# A helical minibinder against the phosphocarrier protein HPr

The target was a bacterial HPr family phosphocarrier protein, or possibly one domain of it.

Target sequence: MGSAGGEHRVEVTIGNRLGLHARASAKLVALSNRFRSEISITKGGVCVNGKSILGVMMLAAAKGERLTLTARGDDAEAAVTALAGLIADRFGEEA

Starting binder, 82 residues: EIERFEDFREVFIIFNDALHELHRDFRRGGRGFERRFRRIARILDRLFEDQLRNAGDREFDEFFDLLDRQVDLIIRLIRKNR

The predicted pose of the binder on its target:
Amino acid sequence: MGSAGGEHRVEVTIGNRLGLHARASAKLVALSNRFRSEISITKGGVCVNGKSILGVMMLAAAKGERLTLTARGDDAEAAVTALAGLIADRFGEEA
Amino acid sequence: EIERFEDFREVFIIFNDALHELHRDFRRGGRGFERRFRRIARILDRLFEDQLRNAGDREFDEFFDLLDRQVDLIIRLIRKNR
């Protein structure tokens, strides 16, 4: 059952050693930009635009920290699935 | 074709200027911070959309190091002025 307006949410945990540093954040934003959905990322009550590299970096998410990925739009489920996959793959970086 | 380092140098100059203004804005109550932050963010987001579709390219290592340093300074400034 979809939410009104196609909202989907997934919780993820940062697994790479450097967390959301510039290169990882750039990969995340680049992937977010492939989707039409509005994407937001929340850590500890702070919510940022998942398509903004400075916004994402300002979360200062470190290894072991939990994030909530939220997408709204026609491709929202595909968006959160893809982003969760990137994070589960540790951005192709070391743990 | 435009050289990628020339594009990033311009962003770095704008970013350093904004950092100085950000420090002043916090001392004045921070009202300009949000505007400057959004402007920098838009410039960087446009550059990444156009120039860095694959952030794995090693040719951008220096830029990512500089960006990490600048964001770290912003985060420390915000925490210091709470």

The site had two main parts: target residues A22, R23, A26 and K27 on one helix, and the hydrophobic I53, L54, M57 and M58 just beyond S52. The binder met them mostly with helices 2 and 3 and the loop between. Each candidate was compared with its parent, the best design up to that point. All structures and effects on binding described here came from a prediction model, not from experiments.

## Helices 2 and 3 at the hydrophobic patch

The first candidate combined F48M and I75V and was predicted to be neutral, so the parent stayed. On binder helix 2, F48 had lacked a steady partner, whereas methionine reached target A26 and I53. On helix 3, valine still lay against target M58. Elsewhere, binder F15 left target L54 and binder R79 approached the like-charged target K43, which may have offset any gain.

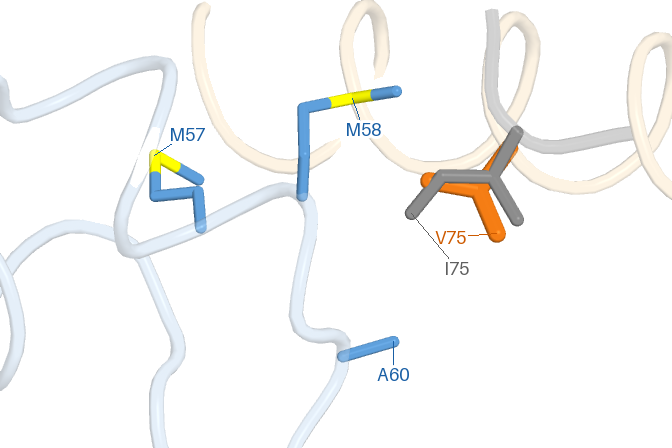
I75V beside target M57, M58 and A60, with the old side chain in gray, the new one in orange and target residues in blue. The close-ups each come from a single predicted structure, whose polar contacts are dashed; the text counts only contacts that most of the models share.

L44A with F48R, both on helix 2, was predicted to be strongly deleterious. Binder L44 had rested on target I53 and L54, but this candidate could not be placed on the target with confidence. Removing hydrophobic bulk and putting a charge beside a nonpolar surface were both plausible causes.

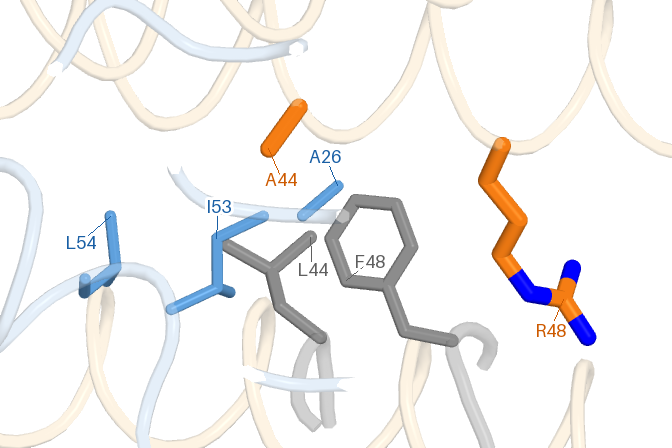
L44A and F48R near target A26, I53 and L54, with the candidate laid onto the parent's pose.

A41I and L67M together were predicted to be beneficial, and this candidate became the parent. On helix 2, isoleucine only grazed target L54, where alanine had packed. On helix 3, methionine kept target A22 but gave up M57. Binder D45 and F48 now leaned on target L54, with D45 also hydrogen-bonding to its backbone, while binder F15 and F37 lost their hold on the patch. Helix 2 may have settled more favorably, though neither mutation could be credited alone.

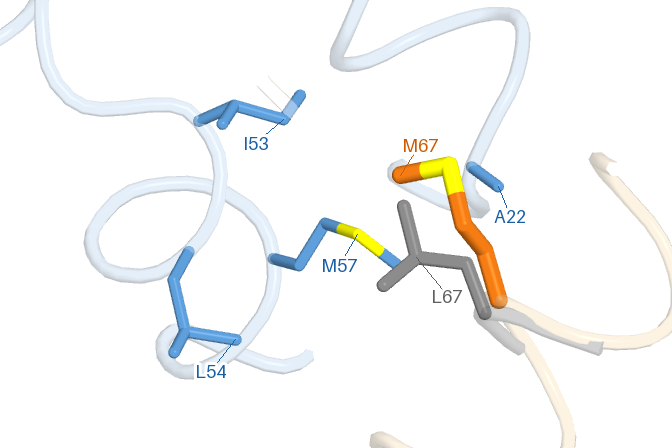
L67M among target A22, I53, L54 and M57.

## Helix 1 and the edges of the interface

F5V, on helix 1, was predicted to be beneficial and was carried forward. Neither side chain made steady contact with the target. Farther away, binder F48 gained target M57, and two contacts seen at the start returned: binder A55 with target K27, and binder F64 with target A26. Any effect was presumably indirect.

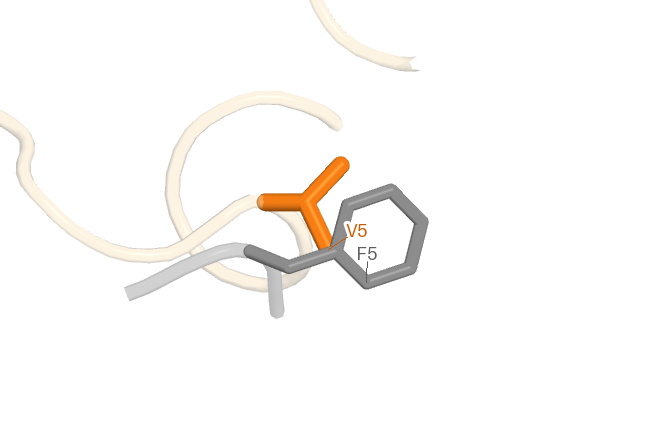
F5V, with no target residue close enough to draw.

For F60L with I78V, the prediction was strongly deleterious. Binder F60, in the loop, had brushed target R23, and I78, on helix 3, had brushed target M58. Neither smaller side chain kept its contact. Binder A55 also lost its backbone hydrogen bond to target R23, and binder F48 and L52 lost target M57 and V29, respectively. One or both original residues may have braced the interface from its edge.

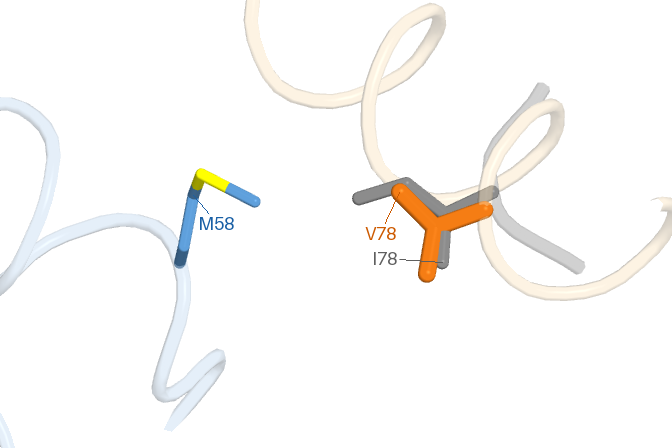
I78V next to target M58.

D25R reversed a charge on helix 1 and was predicted to be highly deleterious. Neither residue had a steady target partner, yet binder D45 stopped packing against target L54, and binder F48 left both I53 and L54 of the target. The contacts did not explain how the mutation reached that far.

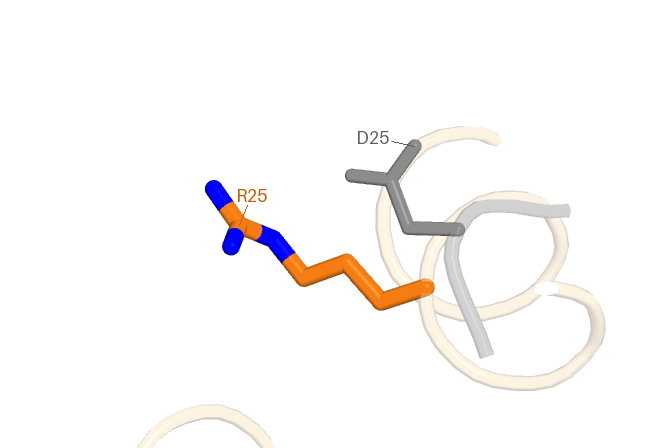
D25R, with the parent laid onto the new pose and no target residue near enough to draw.

The prediction for L77I, on helix 3, was deleterious. This position made no steady target contact before or after, but binder F48 lost target M57 and binder D68 lost target H21. Isoleucine branches close to the backbone and generally suits a helix less well than leucine, which might have disturbed the binder's own packing.

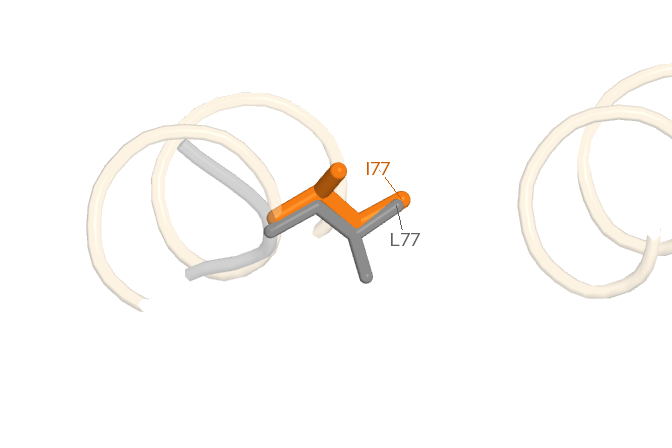
L77I, with no target residue within drawing distance.

## The polar contacts and their hydrophobic neighbors

A55K in the loop and F64T on helix 3 were jointly predicted to be strongly deleterious. Binder A55 had nestled against target A26 and K27 while its backbone hydrogen-bonded to R23, and lysine kept none of this. Threonine retained target A22 and R23 but lacked phenylalanine's reach to A26, and binder L52 lost target A26 and V29. A long cation probably fitted poorly between two basic target residues, although the missing aromatic ring could have mattered as much.

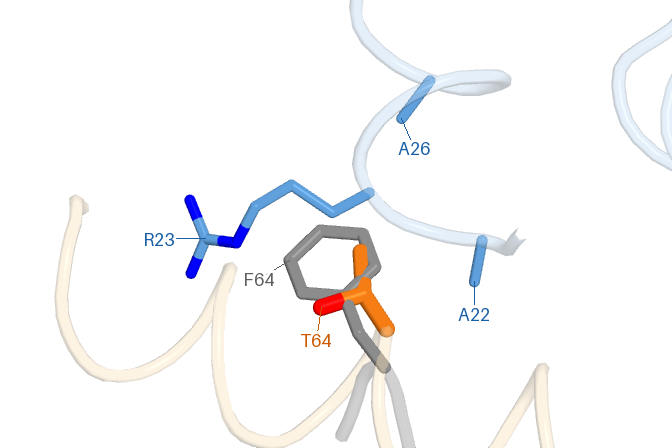
F64T facing target A22, R23 and A26.

Pairing F37L on helix 2 with D72G on helix 3 gave a severely deleterious prediction. Neither position engaged the target steadily in parent or candidate, but binder D45 and F48 both lost their packing against target L54, and F48 also left target I53. Glycine tends to destabilize helices, which offered one possible reason.

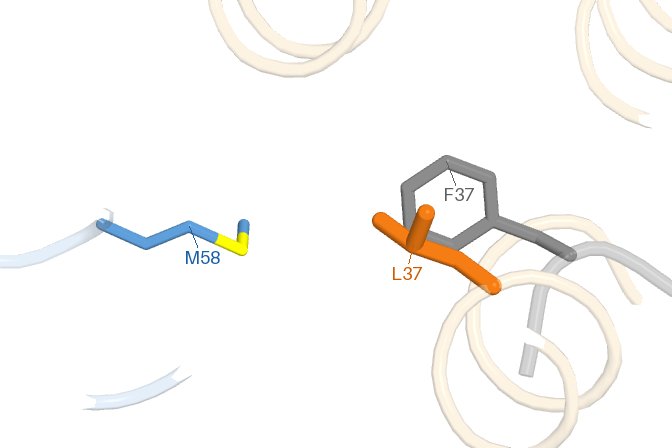
F37L near target M58.

E34A and E49Q, both on helix 2, were predicted to be deleterious. Position 34 had no steady target contact either way. Binder E49 had only skimmed target I53, whereas glutamine packed against it and hydrogen-bonded to the backbone of target K51. Binder D45 gained a bond to the target I53 backbone, but binder F48, A55 and D68 lost target M57, K27 and H21, respectively. Those losses may have outweighed the new bonds.

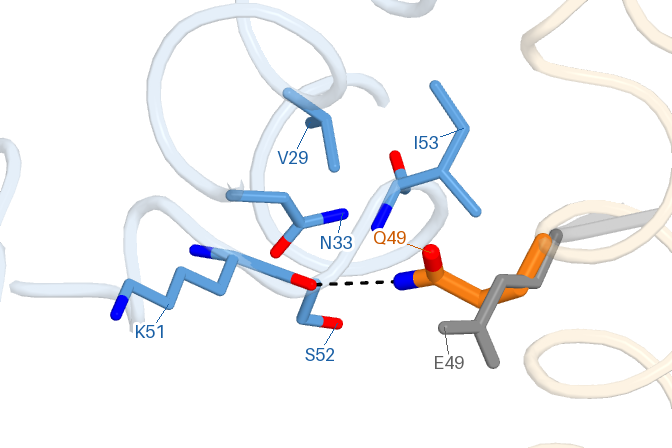
E49Q with target V29, N33, K51, S52 and I53.

D61S, on helix 3, was predicted to be strongly deleterious by itself. The aspartate had formed a salt bridge with target R23, which the short, uncharged serine hardly reached. Binder F48 also lost target M57, and binder L52 lost target V29 and I53. The charge pair therefore seemed to help position the binder well beyond its immediate surroundings.

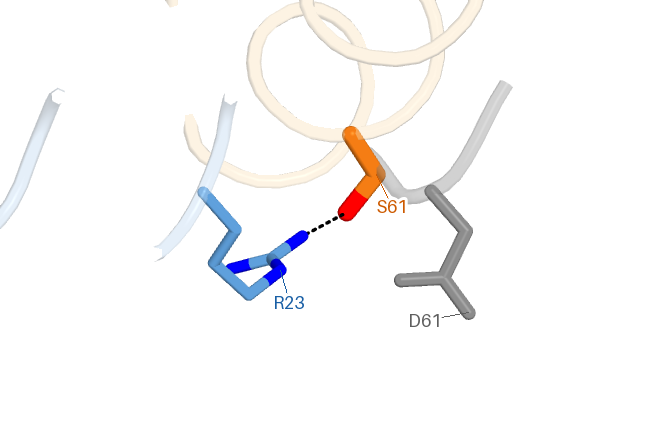
D61S opposite target R23.

## The surface from target K51 to M58

The candidate carrying E3Q and F48V was predicted to be highly deleterious. Position 3, near the binder's N terminus, had no steady target contact in either form. In the parent, binder F48 spanned target I53, L54 and M57, whereas valine only grazed I53. Binder M67 also lost target A22. The smaller side chain at 48 was the likelier cause, though it was not tested alone.

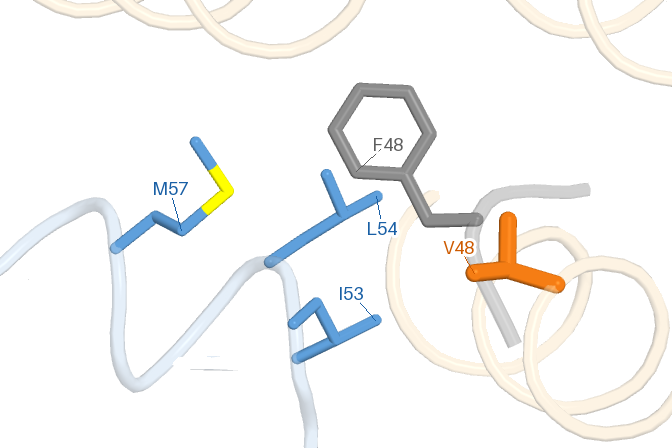
F48V over target I53, L54 and M57.

On its own, E49Q was predicted to be neutral, and the parent was retained. Glutamine again packed against target I53 and bonded to the K51 backbone, while binder D45 bonded to the target I53 backbone. An amide can donate a hydrogen bond to a backbone carbonyl, as a carboxylate cannot, but this brought no clear predicted gain. The result also implicated E34A in the earlier pair, at least alongside Q49.

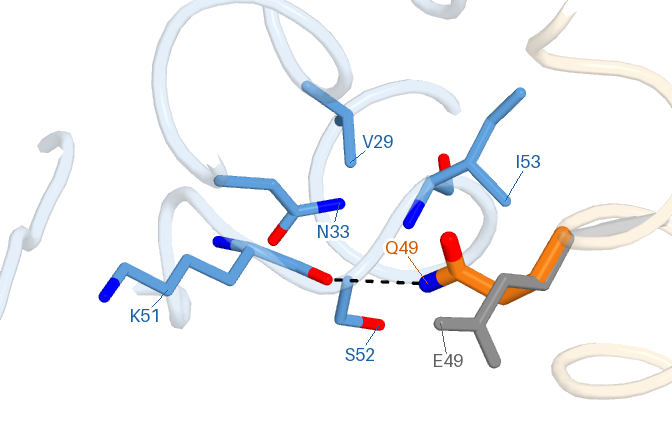
E49Q beside target K51, S52 and I53, with V29 and N33 also drawn.

F48V combined with the reversion M67L was predicted to be deleterious. Valine held only target I53, while leucine covered target M57 as well as A22. Binder F37 regained target M58, but binder A55 lost its hydrogen bond to target R23 and its contact with A26. Leucine may have partly covered for the missing ring, although the other F48V candidate also differed in carrying E3Q.

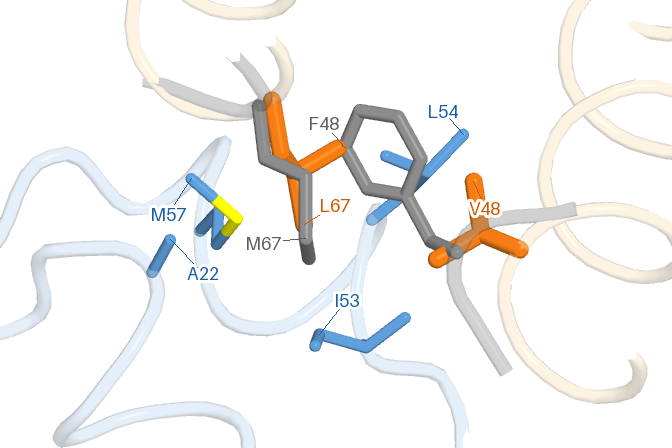
M67L and F48V around target A22, I53, L54 and M57.

F12L with E49Q was predicted to be beneficial, and both mutations passed into the new parent. Glutamine made the same contacts with target K51 and I53 as before, and binder D45 bonded to the target I53 backbone, while binder F48 left that residue. Position 12, on helix 1, had no steady target partner before or after. Since E49Q alone had been neutral, F12L appeared to make the difference, independently or in concert with it, for reasons the contacts did not reveal.

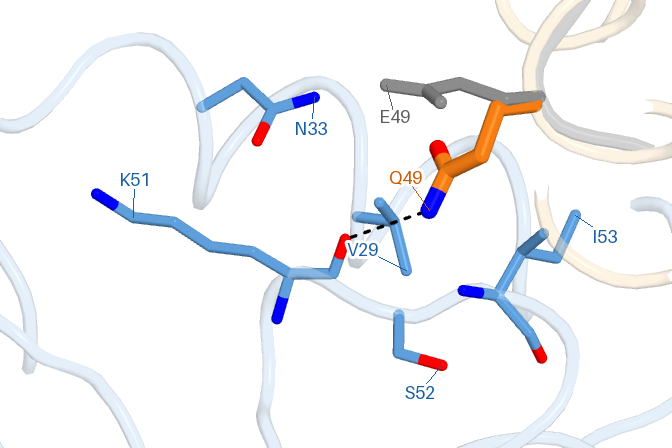
E49Q amid target V29, N33, K51, S52 and I53.

N54G in the loop and I74A on helix 3 drew a strongly deleterious prediction. Binder N54 had lightly touched target R23, and binder I74 had rested on target M58. Both contacts disappeared. Binder F37 and I75 took up contact with target M58, but binder F48 lost target M57 and Q49 stopped packing against target I53. A looser loop, a gap at position 74, or both could have been responsible.

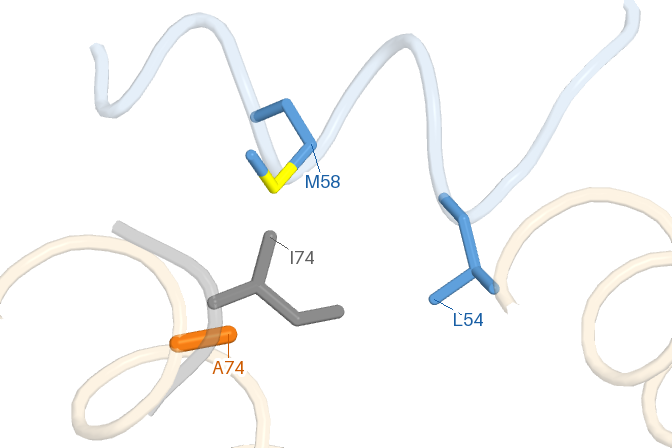
I74A near target L54 and M58.

## The interface as a whole

The best design was the F12L and E49Q candidate, which also inherited F5V, A41I and L67M. Together, these mutations were predicted to be strongly beneficial relative to the start, and the interface was modelled with confidence.

Final binder: EIERVEDFREVLIIFNDALHELHRDFRRGGRGFERRFRRIIRILDRLFQDQLRNAGDREFDEFFDLMDRQVDLIIRLIRKNR

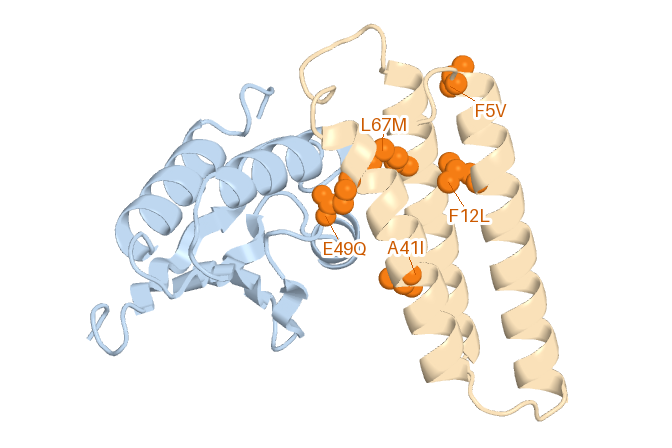
The final complex, with the target in pale blue, the binder in pale orange and side chains that differ from the start as orange spheres.

The predictions favored broad hydrophobic cover of target I53, L54, M57 and M58, supplied by binder I41, L44, F48 and L52 on helix 2 and M67, V71 and I74 on helix 3. Position 48 seemed to need a large nonpolar side chain: an early candidate with methionine was tolerated, while those with valine or arginine fared worse. Against target A22 to K27, the favored arrangement paired a small binder A55 with an aromatic F64.

Polar contacts framed this core. Binder D45 bonded to target S52 and the I53 and L54 backbone, binder Q49 to the target K51 backbone, and binder D68 to the target A22 backbone. Target R23 was held by the backbone of binder A55 and D57 and by the acidic D61, whose role had the most direct support.

The predictions argued against removing that acid, and generally against candidates that stripped bulk from the contact face, put positive charge into it or introduced glycine. Helix 1 mattered in both directions without steady contact at the mutated sites, so the favored design appeared to depend on the binder's own fold as well as on the surface it presented to HPr.